Side-chain swaps in a nanobody against a HicB family antitoxin

Target, a toxin-antitoxin system HicB family antitoxin from Pseudomonadota: MSNTMTYRGYTASLTLDPEDKVIVGRVDDVDDIIMFHAENMVEFEANFHQIVDDYIVACQALGGMPEVPARSKLALP

Starting nanobody, numbered sequentially along the chain: DVQLVESGGGSVQAGGSLRLSCAASGKISDFHAIGWFRQAPGKEREGVAAGLTTGRFPYYADSVKGRFTVSLDNAENTVYLQMNSLKPEDTALYYCAASRAPAGVLFLPQFYDYWGQGTQVTVSS

The two are predicted to dock like this:
């Protein structure tokens, strides 16, 4: 099983932090530093989905487009 | 209500140092993200240094890497920003910000719910 998750075209990497006993996630291949954490995988996935949804909304509210990883841009027809 | 209060700002000559403090009225460990932002006159507020409270890996803007250091003192409910080798372009109003959400975009101000009043840093040449 890879240490990544994908949602709405964003991929996140997972890292265990054994000292704090949390799972830390960061969205890959974007300049914005999008991070989240959780104590288990169910919460981790939920937090990942929520931050991606919130990021897209925040970018749209500012009149811009959300940053999209380069590999996701090639999926347009 | 959680309150954040910055202190330690002031005037200093280029090359000098200042240490900013951000005292929280609640437990800092109840926040998931802490950040320092700054705003110079006529410019947008920009992230300086930020990180997850549980991750222990602060991120820095390229313009301040190697000169600024963030530290967190959970016992004192205080976040510090040590600013060394200050330059005139560091002149700004500096804000401490925090979020209780377990997720965020570290350098986007809209992802922070709690803000201090700001402390002025002025660096003369």

All structures and binding effects described here were predicted by a model, and none was measured in a laboratory.

Trial 1. P102Y, in CDR3, scored below the starting design, which remained the template (the best design so far, on which each trial was built). Proline had paired its backbone with target His37 and rested against target Asn47. Tyrosine kept that hydrogen bond but leaned on His37 instead, perhaps an awkward place for an aromatic ring.

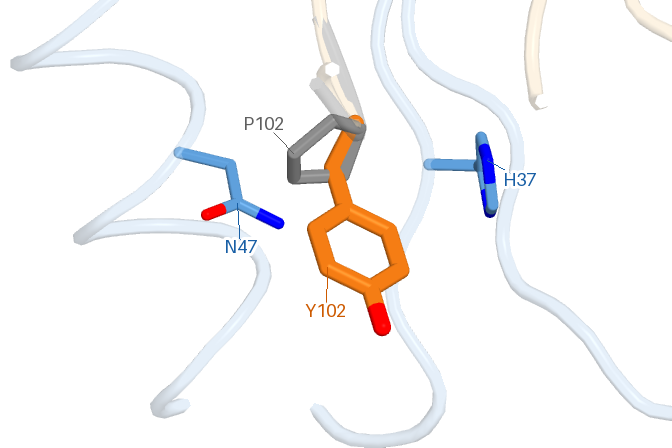
P102Y near target His37 and Asn47, with the old side chain gray, the new one orange and target residues blue. Each close-up shows one of several predicted models, with close polar atoms joined by dashes; the text counts only contacts that most of the models share.

Trial 2. The CDR2 swap G55L scored level with the template and was dropped. Neither glycine nor leucine made a lasting contact with the target, so the added hydrophobic surface apparently had nothing to cover.

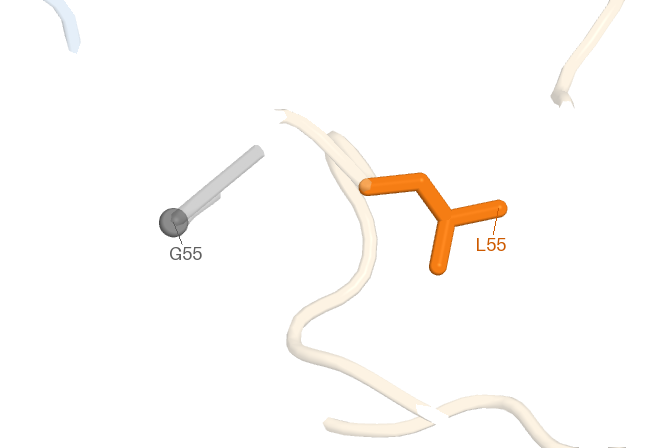
G55L, with the old binder laid onto the new pose.

Trial 3. With F107Y in CDR3, the design scored far below the template. Phenylalanine had lain against target Ile33, whereas tyrosine hydrogen-bonded to target Asp32. Other contacts shifted too, and binder Pro102 lost its backbone pairing with target His37. Accommodating one extra hydroxyl may have pulled the loop out of position.

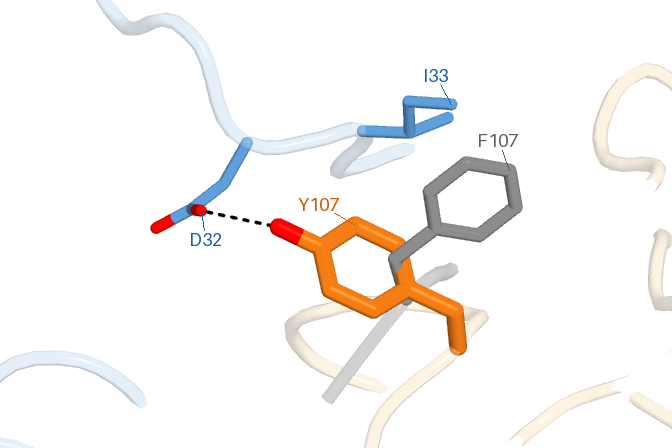
F107Y beside target Asp32 and Ile33.

Trial 4. F111L, also in CDR3, scored below the template. The ring had spanned Ile51, Asp54 and Ala58 on a target helix, while leucine reached only Ala58. New contacts from binder Val105 to target Ile51 and binder Gln110 to target Leu62 did not compensate, suggesting that this helix face suits a broad side chain.

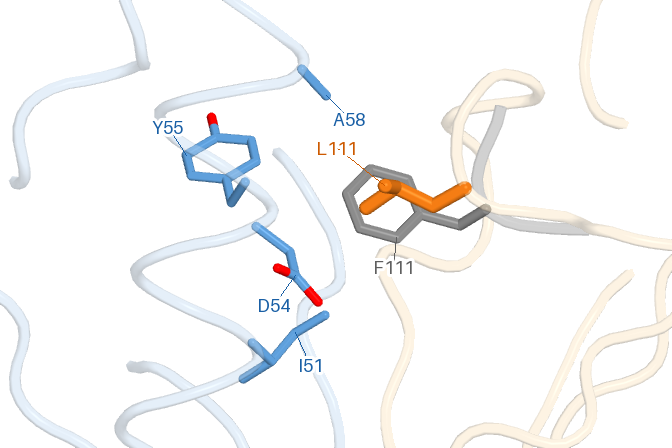
F111L against target Ile51, Asp54, Tyr55 and Ala58.

Trial 5. Together, the CDR3 swaps P102M and V105N scored far below the template. The model could not place the binder reliably, leaving no new contacts to interpret. Val105 had sat among target Asp32, Ile34 and Tyr55, where burying a polar amide could be costly, but the two swaps were not separated.

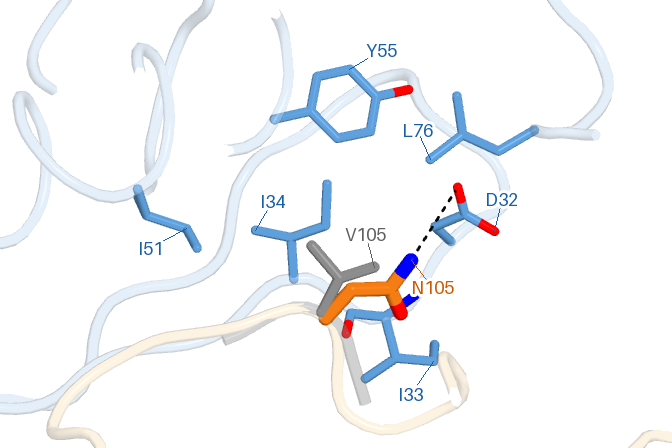
V105N with target Asp32, Ile34, Ile51 and Tyr55.

Trial 6. G104I and L108R, both in CDR3, scored above the template and were carried forward. Ile104 preserved glycine's backbone hydrogen bond to target Met35. Leu108 had touched target Tyr55, while arginine formed salt bridges with target Asp32 and Glu67. Charge pairing or a stiffer loop after losing glycine could have helped, though neither swap was tested alone.

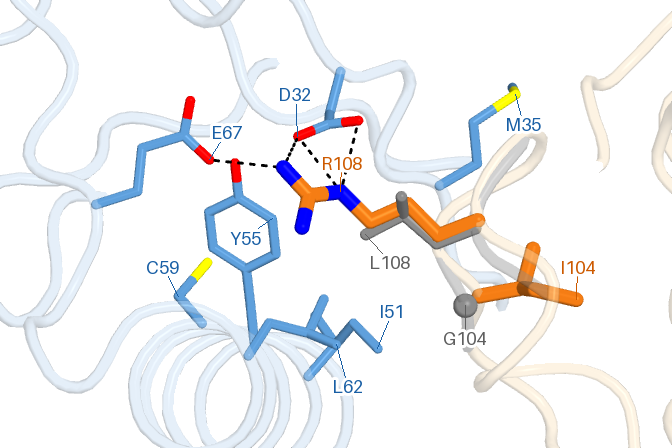
G104I and L108R among target Asp32, Met35, Tyr55 and Glu67.

Trial 7. R108S scored about even with the new template, so arginine stayed. Serine gave up both salt bridges and touched target Leu74 instead. The previous gain therefore seemed not to depend on those charge pairs.

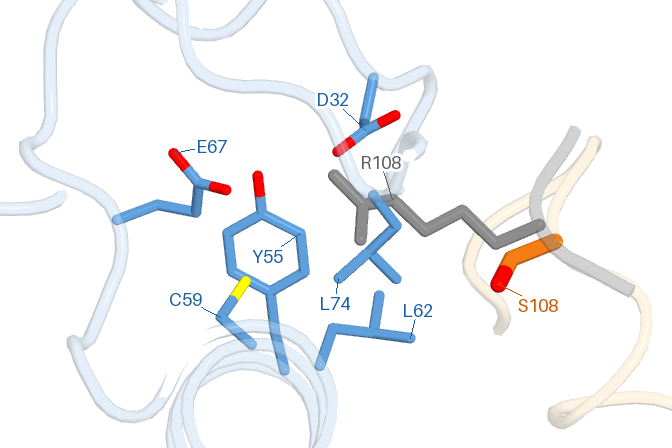
R108S with target Asp32, Glu67 and Leu74.

Trial 8. V105L added one carbon in CDR3 and scored far below the template. Leucine met the same target residues as valine: Asp32, Ile34, Ile51 and Tyr55. Elsewhere, CDR2 gained contacts and binder Phe107 came away from target Ile33. These shifts hardly explain so large a drop, but the site may fit valine's compact, beta-branched shape closely.

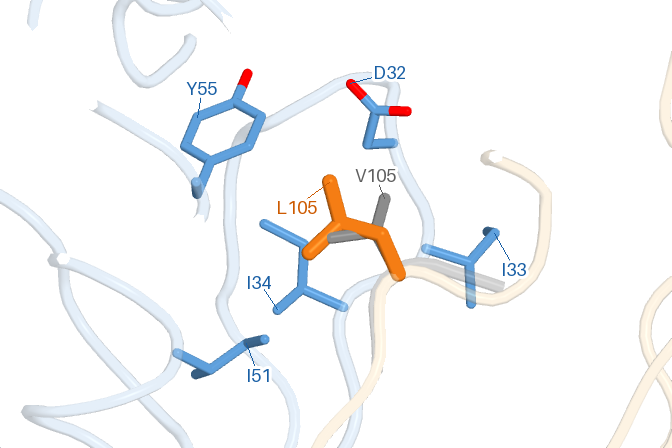
V105L among target Asp32, Ile34, Ile51 and Tyr55.

Trial 9. Combining L52N in CDR2 with L106I in CDR3 gave a design that scored below the template. Ile106 retained leucine's backbone bond to target Ile33 and its contacts with Ile33 and Met35. Asn52 left target Met35 and only grazed His37. Losing that nonpolar contact is a plausible cause, although the altered branching at 106 could also have mattered.

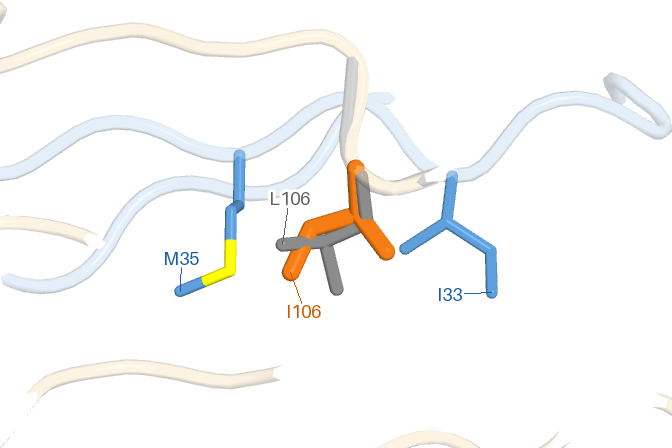
L106I beside target Ile33 and Met35.

Trial 10. T54R, in CDR2, scored on a par with the template and was not kept. Threonine had touched target Asp20. Arginine added a hydrogen bond to that residue's backbone, a contact with target Val22 and a salt bridge to target Glu39. The cost of ordering and desolvating a long, charged side chain may have cancelled these gains.

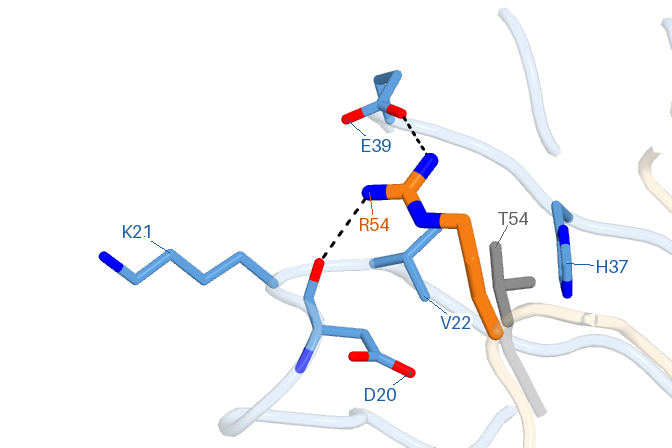
T54R near target Asp20, Val22 and Glu39.

Trial 11. Removing a CDR2 hydroxyl with Y59F left the design scoring level with the template, which kept tyrosine. Both rings lay against target Arg26, Ile33 and Met35, so the ring appeared to matter more than its hydroxyl.

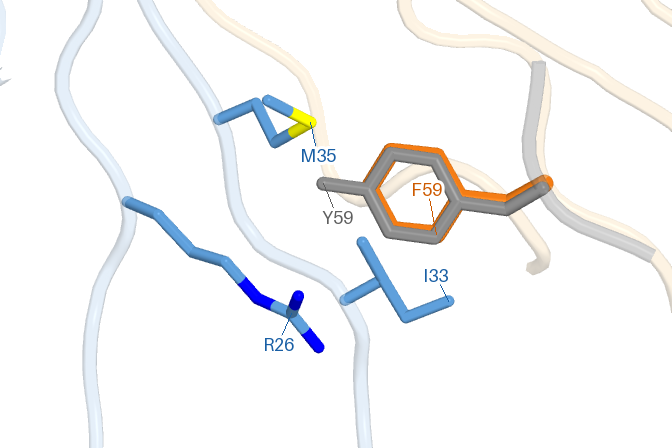
Y59F against target Arg26, Ile33 and Met35.

Trial 12. R56V, in CDR2, scored much like the template and was set aside. Arginine's salt bridges to target Glu19 and Asp20 disappeared, and valine found no stable partner. Surface charge pairs often contribute little because water competes for them, which may have applied here.

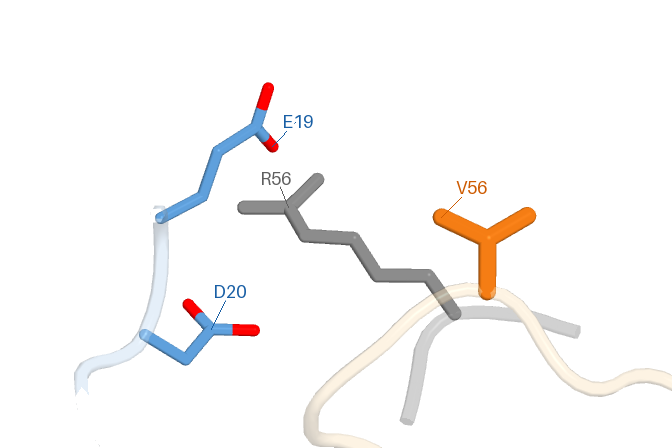
R56V near target Glu19 and Asp20.

Trial 13. The CDR2 swap L52T scored above the template and became part of it. Threonine touched target Met35, as leucine had, so the differences lay elsewhere. Binder Thr54 reached target His37, binder Pro102 gained another hydrogen bond to it, and binder Arg56 paired with target Asp17. The smaller side chain may have let the loops settle closer.

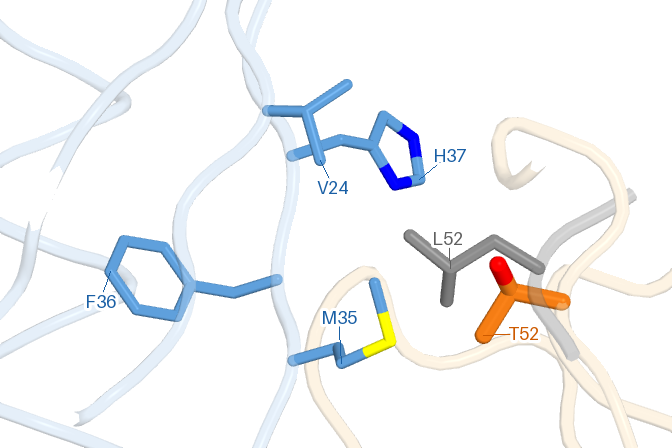
L52T with target Val24, Met35, Phe36 and His37.

Trial 14. Back in CDR3, V105H scored far below the template. Valine had nestled between target Ile34 on a strand and Ile51 and Tyr55 on the helix, but histidine yielded no trustworthy binding arrangement. It was probably too large and polar for that space, consistent with the leucine and asparagine trials.

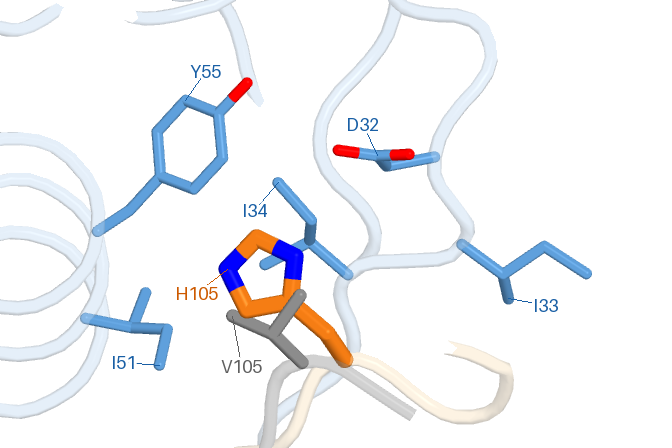
V105H with target Asp32, Ile34, Ile51 and Tyr55.

Trial 15. With T54Y in CDR2, the design scored above the template and replaced it. Threonine had touched target Val22 and His37. Tyrosine spread over the target's strand residues Val24, Met35, Phe36 and His37 and hydrogen-bonded to the backbone of Met35 and Phe36. A flat ring probably covered this largely nonpolar surface better than a short side chain could.

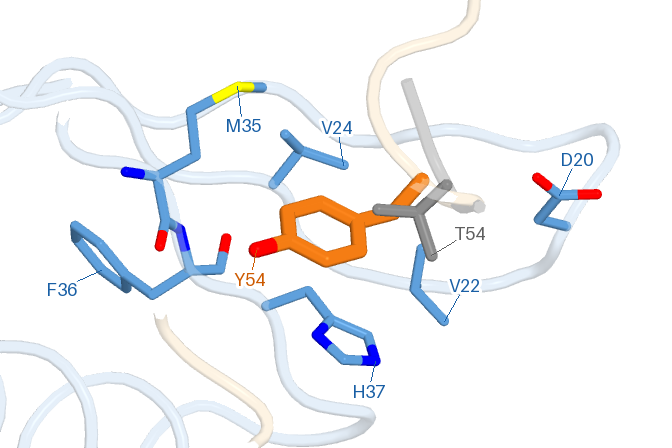
T54Y beside target Val22, Val24, Met35, Phe36 and His37.

Trial 16. Next door, T53V scored even with the template and was not adopted. Neither residue held a contact with the target. Binder Tyr54 nevertheless shifted toward target Asp20 and Val22 and lost both backbone hydrogen bonds, while binder Thr52 regained the contact with target Met35 that it had lost in the previous trial. Those particular bonds thus looked dispensable.

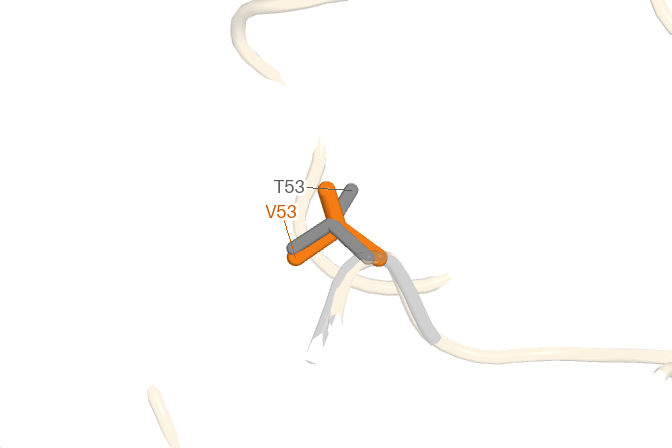
T53V on the binder, with no target residue close enough to draw.

Trial 17. H32K in CDR1 and Y54S in CDR2 jointly scored below the template. Lys32 lost histidine's contact with target His37, and Ser54 merely brushed target Asp20 in place of tyrosine's broad coverage. Binder Pro102 also lost a hydrogen bond to His37. Uncovering the strands likely hurt, though each swap's share is unknown.

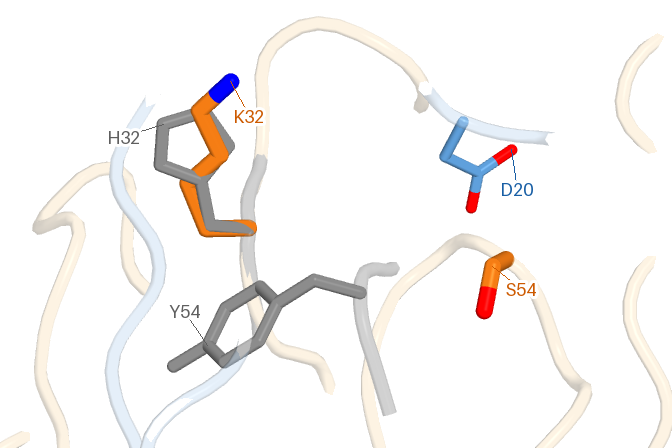
Y54S and H32K with target Asp20, the old binder laid onto the new pose.

Trial 18. The CDR3 pair P102R and R108Q scored level with the template and was not retained. Arg102 left target Asn47 but kept the backbone bonds to target His37 and added side-chain contacts there. Gln108 replaced the salt bridge to target Asp32 with a hydrogen bond. Both positions seemed to accept some variation, unless opposing effects cancelled.

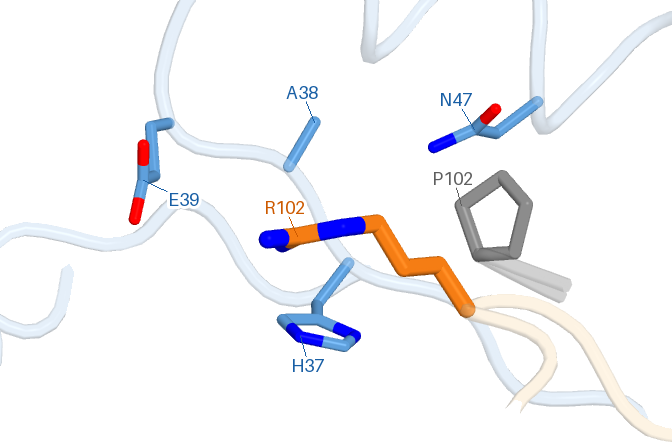
P102R near target His37, Ala38, Glu39 and Asn47.

The best design came from trial 15. It carried L52T, T54Y, G104I and L108R, scored far above the start and had a confidently predicted interface.

Final sequence: DVQLVESGGGSVQAGGSLRLSCAASGKISDFHAIGWFRQAPGKEREGVAAGTTYGRFPYYADSVKGRFTVSLDNAENTVYLQMNSLKPEDTALYYCAASRAPAIVLFRPQFYDYWGQGTQVTVSS

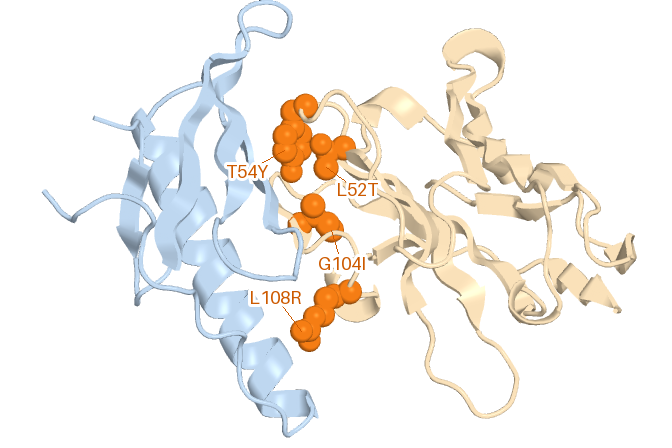
The final complex, with the target pale blue, the binder pale orange and the changed side chains as orange spheres.

The predictions favored a binder whose CDR3 pairs its backbone at 102, 104 and 106 with target His37, Met35 and Ile33. Around that pairing, they favored compact valine at 105 between strand and helix, and phenylalanine at 111 across the helix. Phenylalanine was preferable to tyrosine at 107, although it had no steady contact in the final model. Ile104 and Arg108 helped as a pair, with no clear need for the charge.

In CDR2, the predictions favored small threonine at 52 and tyrosine at 54 over the target's strands, while either ring tested served at 59. Adding or removing peripheral salt bridges made little difference. The things to avoid were larger or polar residues at 105, tyrosine at 102 or 107, a smaller side chain at 111, and losing the contacts of binder His32 and Tyr54 together.